# Shaping a minibinder against Drosophila C3G

The starting design is a 102-residue helical minibinder that rests its second and third helices against Guanine nucleotide-releasing factor 2 (C3G) from Drosophila melanogaster. None of these binders was made or tested, so all structures and binding effects are predictions.

Target sequence: KSLEIAEQMTLLDAELFTKIEIPEVLLFAKDQCEEKSPNLNKFTEHFNKMSYWARSKILRLQDAKEREKHVNKFIKIMKHLRKMNNYNSYLALLSALDSGPIRRLEWQKGITEEVRSFCALIDSSSSFRAYRQALAETNPPCIPYIGLILQDLTFVHVGNQDYLSKGVINFSKRWQQYNIIDNMKRFKKCAYPFRRNERIIRFFDNFKDFMGEEEMWQISEKIKPR

Starting binder: SPEIQDALERLRQAIDKLEEALRELSKDPNDEAIELLKFAIEILDQAIQRLQNGDPEAIRLLKLALEWIEIALEFDPNDERIKKLADELERIADELSRILKQ

Backbone model:
């Protein structure tokens, strides 16, 4: 059931997101050292595993009608995720549907239009303006897209010196960092009111049977030869 | 005002204690917490300057310093000295909000 699946995905994401500590995010933005950001690593790894699982689930189906049925189920799940402000899982699934091996397969026009519509939220051409607007209007509970938080903190770090001159602290740099961190902290504080279903949670916590990138391309090319 | 002079003295004492904590942290190569505490001290110095003139901007600066101290504390959450300083700064901010609202 698509709603229950979205709720359980969101509970798991929230547990992983809540464990991320602010020092981890700041240190990762500074030097990308995974040793100093273990909880962040688990969260981003889960994002990637979910995306690759969705791709694998679609590509393993030999029948085109079954592939379309599963894509439509993922679309329904994504609509629920958007309504509950789980942007992170929403984008993990979108990245799967918009991935090269999946996108190149011929889909019904309705599916193609839905995916294009979903991509508008994360359009990077105006510095993610649509997403930032949606996020600014969002009240907790929410799971934001961690990739943009990390990108913003990295840009602030790379684009600004800690000191403007000897002994003169760069307040602008720290103010920008504070605003990003404060927004993240606001979302860490609020829990989702869903009941745990341990069977579904355990499934998503134990992603094991998904394909590598080369295998996915090989299967995609077998389905639709160049 | 006697309430403002009390707040000024308490802020100066907090800076002194933060500098003492900073010297202890400087024995450890965790540079990011050190830089955050240095930044918080600079904000507190600016808050003192504003408060000497009765400028309510002092409250915003004090709250900003507190936020950065709390972030620095997350690098070592069990530092009781910094926890106590954060609590005192919050009390000062609350008192100043009442005093300077008028």
């Amino acid at each position: 059931k698509s709603l229950e699946i979205a709720e359980q995905m969101t509970l798991l994401d929230a547990e992983l997101f809540t464990k991320i500590e602010i020092p981890e995010v700041l240190l990762f933005a500074k030097d990308q050292c995974e040793e100093k950001s273990p909880n962040l690593n688990k969260f981003t790894e889960h994002f990637n595993k979910m995306s690759y699982w969705a791709r694998s689930k679609i590509l393993r189906l030999q029948d085109a009608k079954e592939r379309e049925k599963h894509v439509n189920k993922f679309i329904k799940i994504m609509k629920h995720l958007r309504k509950m402000n789980n942007y992170n899982s929403y984008l993990a699934l979108l990245s799967a549907l918009d991935s090269g091996p999946i996108r190149r397969l011929e889909w019904q026009k309705g599916i193609t239009e839905e995916v294009r519509s979903f991509c508008a939220l994360i359009d990077s051409s105006s510095s993610f303006r649509a997403y930032r607007q949606a996020l600014a209007e969002t009240n907790p509970p929410c799971i934001p897209y961690i990739g943009l938080i990390l990108q913003d903190l990295t840009f602030v770090h790379v684009g600004n010196q800690d000191y403007l001159s000897k002994g003169v602290i760069n307040f602008s740099k720290r103010w920008q960092q504070y605003n990003i961190i404060d927004n993240m902290k606001r979302f860490k504080k609020c829990a989702y009111p869903f009941r745990r279903n341990e069977r579904i949670i355990r499934f998503f916590d134990n992603f094991k049977d998904f394909m590598g990138e080369e295998e996915m391309w090989q299967i995609s090319e077998k389905i639709k030869p160049r | 005002s006697p309430e403002i002079q009390d707040a000024l003295e308490r802020l100066r004492q907090a800076i002194d204690k933060l500098e003492e904590a900073l010297r202890e942290l400087s024995k450890d190569p965790n540079d990011e917490a050190i830089e955050l505490l240095k930044f918080a001290i600079e904000i507190l110095d600016q808050a003192i300057q504003r408060l000497q003139n009765g400028d309510p901007e002092a409250i915003r600066l004090l709250k900003l310093a507190l936020e950065w101290i709390e972030i620095a504390l997350e690098f070592d959450p069990n530092d009781e000295r910094i926890k106590k300083l954060a609590d005192e700064l919050e009390r000062i901010a609350d008192e100043l909000s009442r005093i300077l609202k008028q």

Binder helix 2 lies against target I169, F171 and R174. Helix 3 covers target W175, Y178 and I181 and reaches I22, P23 and L27. Each step makes substitutions in the binder and is compared with the reference, the best design so far.

## E35D/F39Q/L64Y

On helix 2, binder E35 hydrogen-bonds to target Y163, and F39 lies against target I169, F171 and R174. On helix 3, L64 meets target W175 and Y178. Where does E35D/F39Q/L64Y land relative to the starting design?

Below it in predicted binding, so the start remains the reference. The variant cannot be placed reliably on the target, which leaves the cause open.

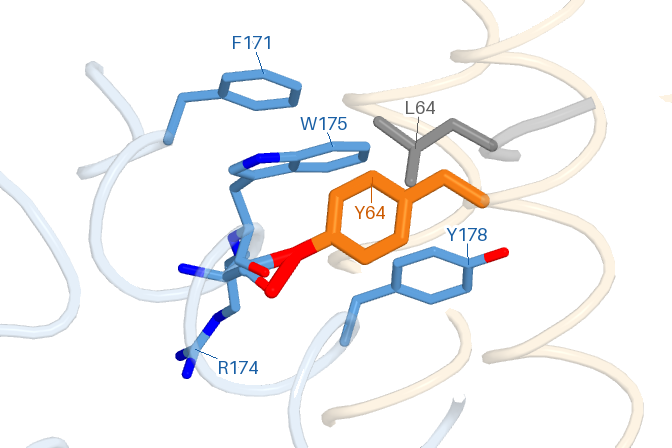
L64Y beside target F171, R174, W175 and Y178, with the old side chain gray, the new one orange and target residues blue. Only one of the repeated predictions is pictured each time, with dashes for its possible hydrogen bonds; the text follows the consensus of the predictions, so the two can differ.

## E32Y/I43M

On helix 2, binder E32 forms salt bridges with target K30 and R174, while I43 touches target F171. How does E32Y/I43M affect affinity?

No discernible effect is predicted, and the reference stays. Y32 lies against target L26, L27 and K30, and M43 reaches target F171 and R174. The new packing may simply offset the lost salt bridges.

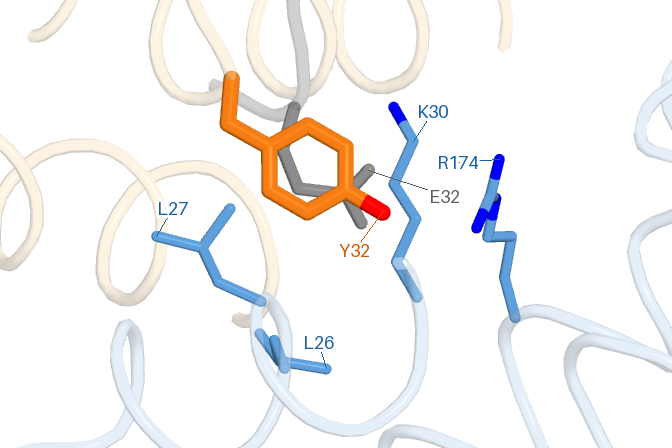
E32Y with target L26, L27, K30 and R174.

## F39W/I43M/E67L

Binder F39 and I43 share the patch around target F171. On helix 3, E67 touches target Y178 and pairs with K185. Is F39W/I43M/E67L a stronger or weaker binder than the reference?

A weaker one, by prediction, and it is set aside. No dependable bound structure emerges to show which substitution is responsible.

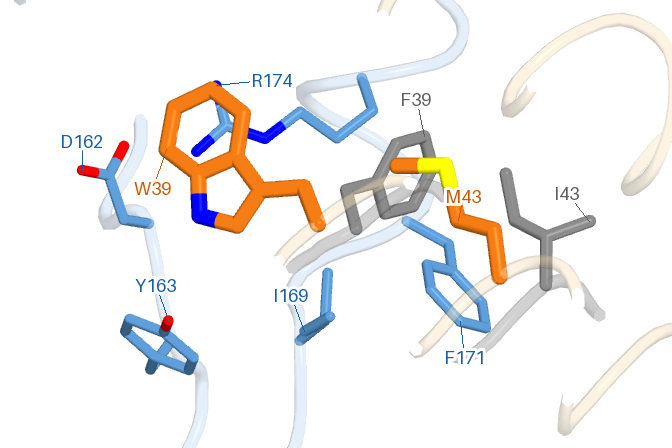
F39W/I43M with target D162, Y163, I169, F171 and R174.

## A14R/F39W

Binder A14, on helix 1, makes no lasting target contact, whereas F39 touches target I169, F171 and R174. Where does A14R/F39W rank against the reference?

Above it in predicted binding, and both substitutions carry forward. W39 rests on target R174, while binder K63 gains target Y178 and binder W68 trades that residue for target L26. A broad indole ring suits an arginine neighbor, which may explain the gain, although a contribution from R14 cannot be excluded.

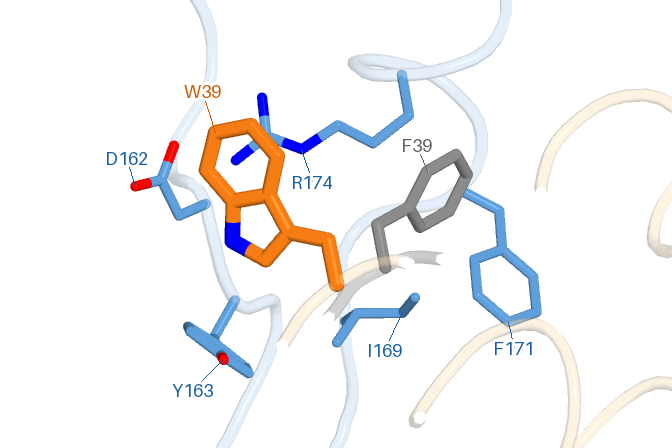
F39W with target D162, Y163, I169, F171 and R174.

## R14A/E35Y

Binder R14 has no stable target partner, and E35 now only grazes target Y163. What does R14A/E35Y do to affinity?

Predicted affinity falls sharply, and the reference holds. With no reliable placement, contacts cannot explain the drop. Both variants that replace E35 fare worse, but neither changes it alone.

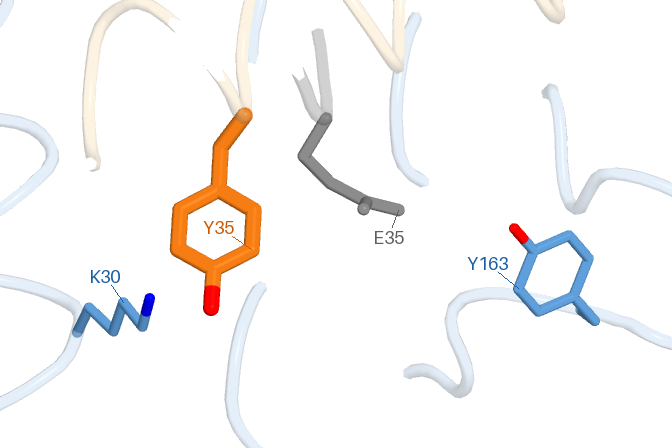
E35Y with target K30 and Y163.

## K17Q/A21E/L36M

Binder K17 and A21 lie on helix 1 and L36 on helix 2, all without persistent target contacts. Does K17Q/A21E/L36M bind more strongly or more weakly than the reference?

More strongly, as computed, and it becomes the reference. M36 just brushes target L26, and the other two still have no steady partner. The contacts do not account for this gain.

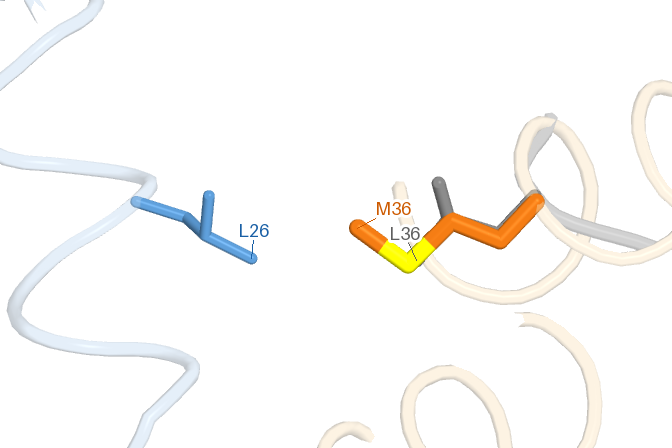
L36M with target L26.

## L64I/F75V

On helix 3, binder L64 sits against target R174, W175 and Y178, and F75 covers target P23, L26 and L27. Where does L64I/F75V stand relative to the reference?

Below it in predicted binding, so neither substitution is kept. I64 loses target R174, and V75 retains only target P23. Reduced coverage is a plausible cause, and both new side chains are beta-branched, a shape less suited to helices.

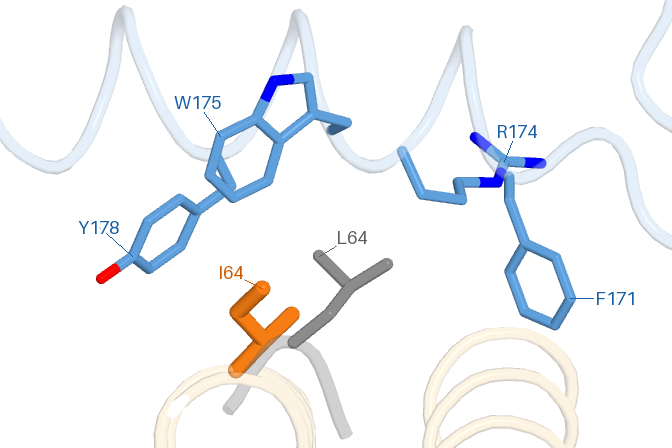
L64I with target F171, R174, W175 and Y178.

## I43M

Binder I43 touches only F171 on the target. What is the effect of I43M alone on affinity?

Predicted affinity increases, and M43 joins the reference. It keeps target F171 and adds R174, whose backbone also gains a hydrogen bond from binder W68. The longer, flexible side chain probably fills this patch better. In its earlier appearances, the accompanying substitutions or the different background may have hidden the benefit.

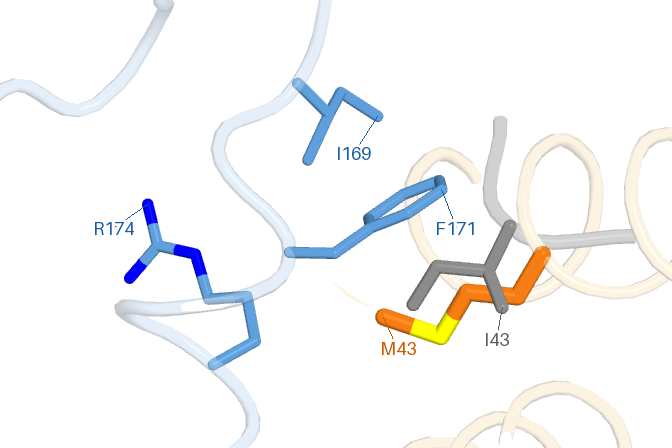
I43M with target I169, F171 and R174.

## E9R/D16E/E32Y

Binder E9 and D16, on helix 1, have no regular target partners. E32 touches target L27 and forms a salt bridge with K30. Where does E9R/D16E/E32Y land?

Below the reference in predicted binding, and it is dropped. Y32 meets target L27 and K30 and hydrogen-bonds to D31, but the salt bridge is gone, as is one between binder E70 and target K185. Those charge pairs may be worth more than the new contacts, though the helix 1 substitutions could also matter.

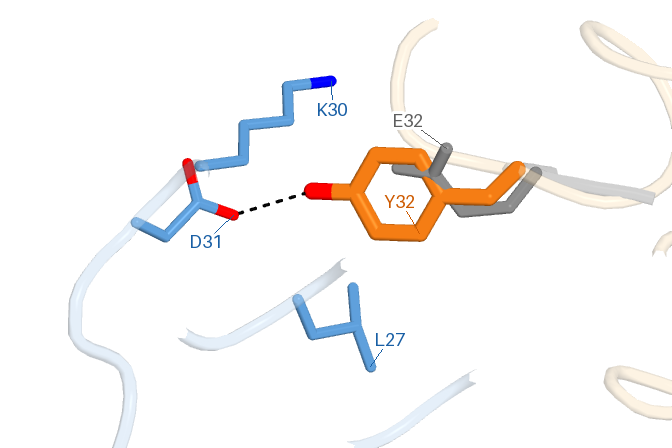
E32Y with target L27, K30 and D31.

## R10E/E67L

Binder R10, on helix 1, makes no sustained target contact. E67 lies against target Y178 and pairs with K185. Is R10E/E67L stronger or weaker than the reference?

Slightly stronger, by prediction, and both substitutions are kept. L67 contacts target Y178, I181 and K185, while binder I71 gains target L26 and I181. Nonpolar packing seems to repay the lost salt bridge, but its effect is not separated from that of R10E.

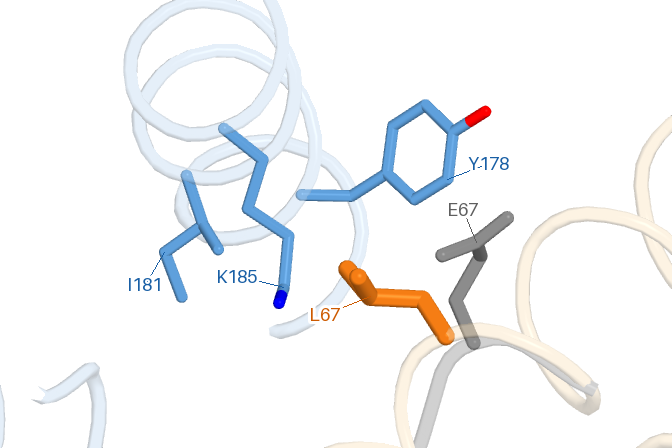
E67L with target Y178, I181 and K185.

## E42L/F75L

Binder E42, on helix 2, rests on target I169 and F171, and F75 covers target P23 and L27. Where does E42L/F75L rank against the reference?

On par in predicted binding, so the reference is unchanged. L42 keeps only target I169, and L75 only target P23. Gains elsewhere, including a salt bridge from binder E32 to target K36, may balance these losses.

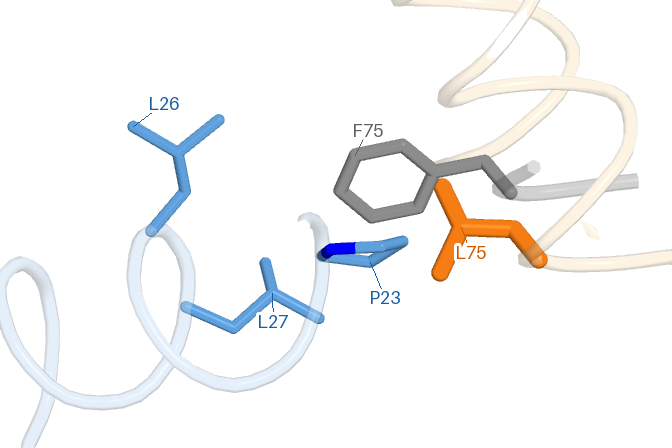
F75L with target P23, L26 and L27.

## M43F

Binder M43 lies against target F171 and R174. How does M43F change affinity?

Computed affinity rises slightly, and F43 carries forward. The ring keeps both partners and adds target I169, while binder K63 gains target W175. From isoleucine to methionine to phenylalanine, wider coverage of this patch appears to help.

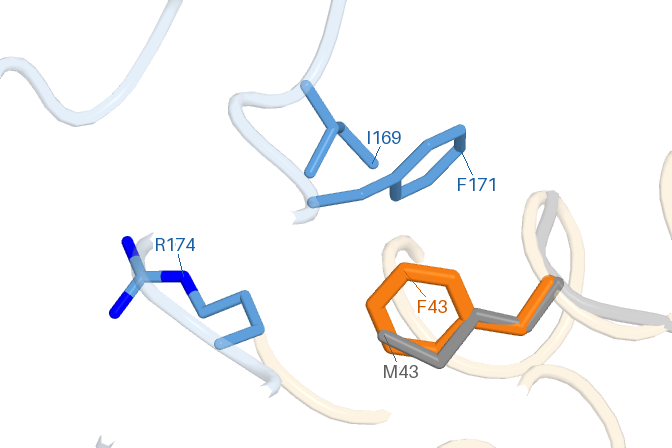
M43F with target I169, F171 and R174.

## W39Q/L64I/W68Q

Binder W39 touches target I169 and R174, and L64 meets target R174, W175 and Y178. Further along helix 3, W68 spans target L26 and Q177. Does W39Q/L64I/W68Q make a stronger or weaker binder?

A far weaker one, as modelled, and it is discarded. Q39 hydrogen-bonds to target R174, which Q68 scarcely reaches, while I64 keeps the leucine's partners and adds target F171. Exchanging two large aromatic surfaces for smaller polar groups is the likeliest cause, though no single substitution is isolated.

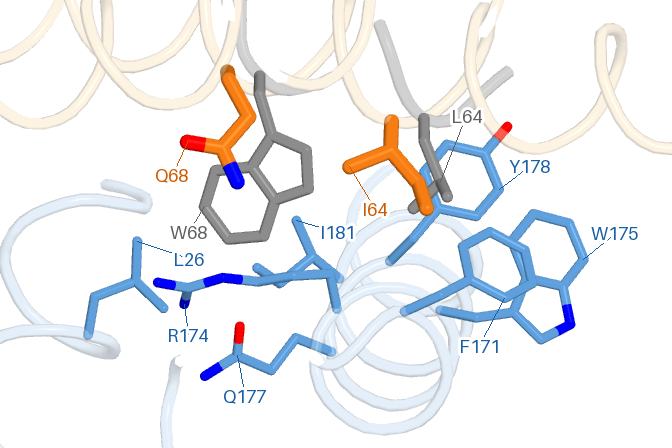
L64I/W68Q with target L26, F171, R174, W175, Q177, Y178 and I181.

## E74W

Binder E74, on helix 3, touches target P23 and forms a salt bridge with K185, but also sits near the like charge of target E21. Where does E74W land relative to the reference?

Below it in predicted binding, so E74 stays. W74 hydrogen-bonds to target E21 and contacts P23, L27 and K36. However, the salt bridge disappears, binder W68 loses target L26 and Q177, and binder I71 loses target I22. The bulky ring may win its contacts by displacing its neighbors.

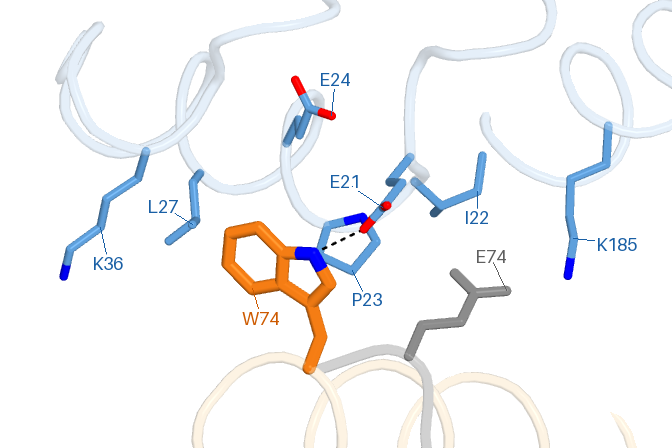
E74W with target E21, I22, P23, E24, L27, K36 and K185.

## The resulting design

The best design carries R10E/A14R/K17Q/A21E/L36M/F39W/I43F/E67L. It is predicted to bind far better than the start, with a confidently modelled interface.

Final binder: SPEIQDALEELRQRIDQLEEELRELSKDPNDEAIEMLKWAIEFLDQAIQRLQNGDPEAIRLLKLALLWIEIALEFDPNDERIKKLADELERIADELSRILKQ

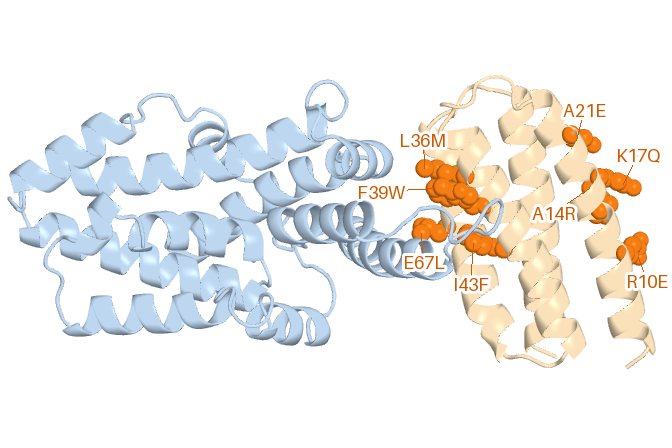
The whole final complex, with the target pale blue, the binder pale orange and side chains that differ from the start as orange spheres.

## What this target wants from a binder

On helix 2, the predictions favor large side chains over target I169, F171 and R174. The clearest evidence is at binder position 43, where single substitutions put methionine above isoleucine and phenylalanine slightly higher still. Tryptophan at binder position 39 also appears favorable, though it is never tried alone.

On helix 3, they favor a broad hydrophobic face. Binder L64 and L67 flank target Y178, W68 spans target L26 and Q177, I71 meets target I22, L26 and I181, and F75 covers target P23 and L27. Glutamates border this core in the favored design: binder E32 pairs with target K30, E35 hydrogen-bonds to target Y163, and E70 and E74 pair with target K185.

The predictions argue against tryptophan at binder position 74 and show no advantage for tyrosine at 32, so extra contacts that cost a salt bridge need not pay off. With less certainty, because these substitutions come in groups, they also discourage replacing binder E35, putting glutamine at 39 or 68, and combining isoleucine at 64 with valine at 75.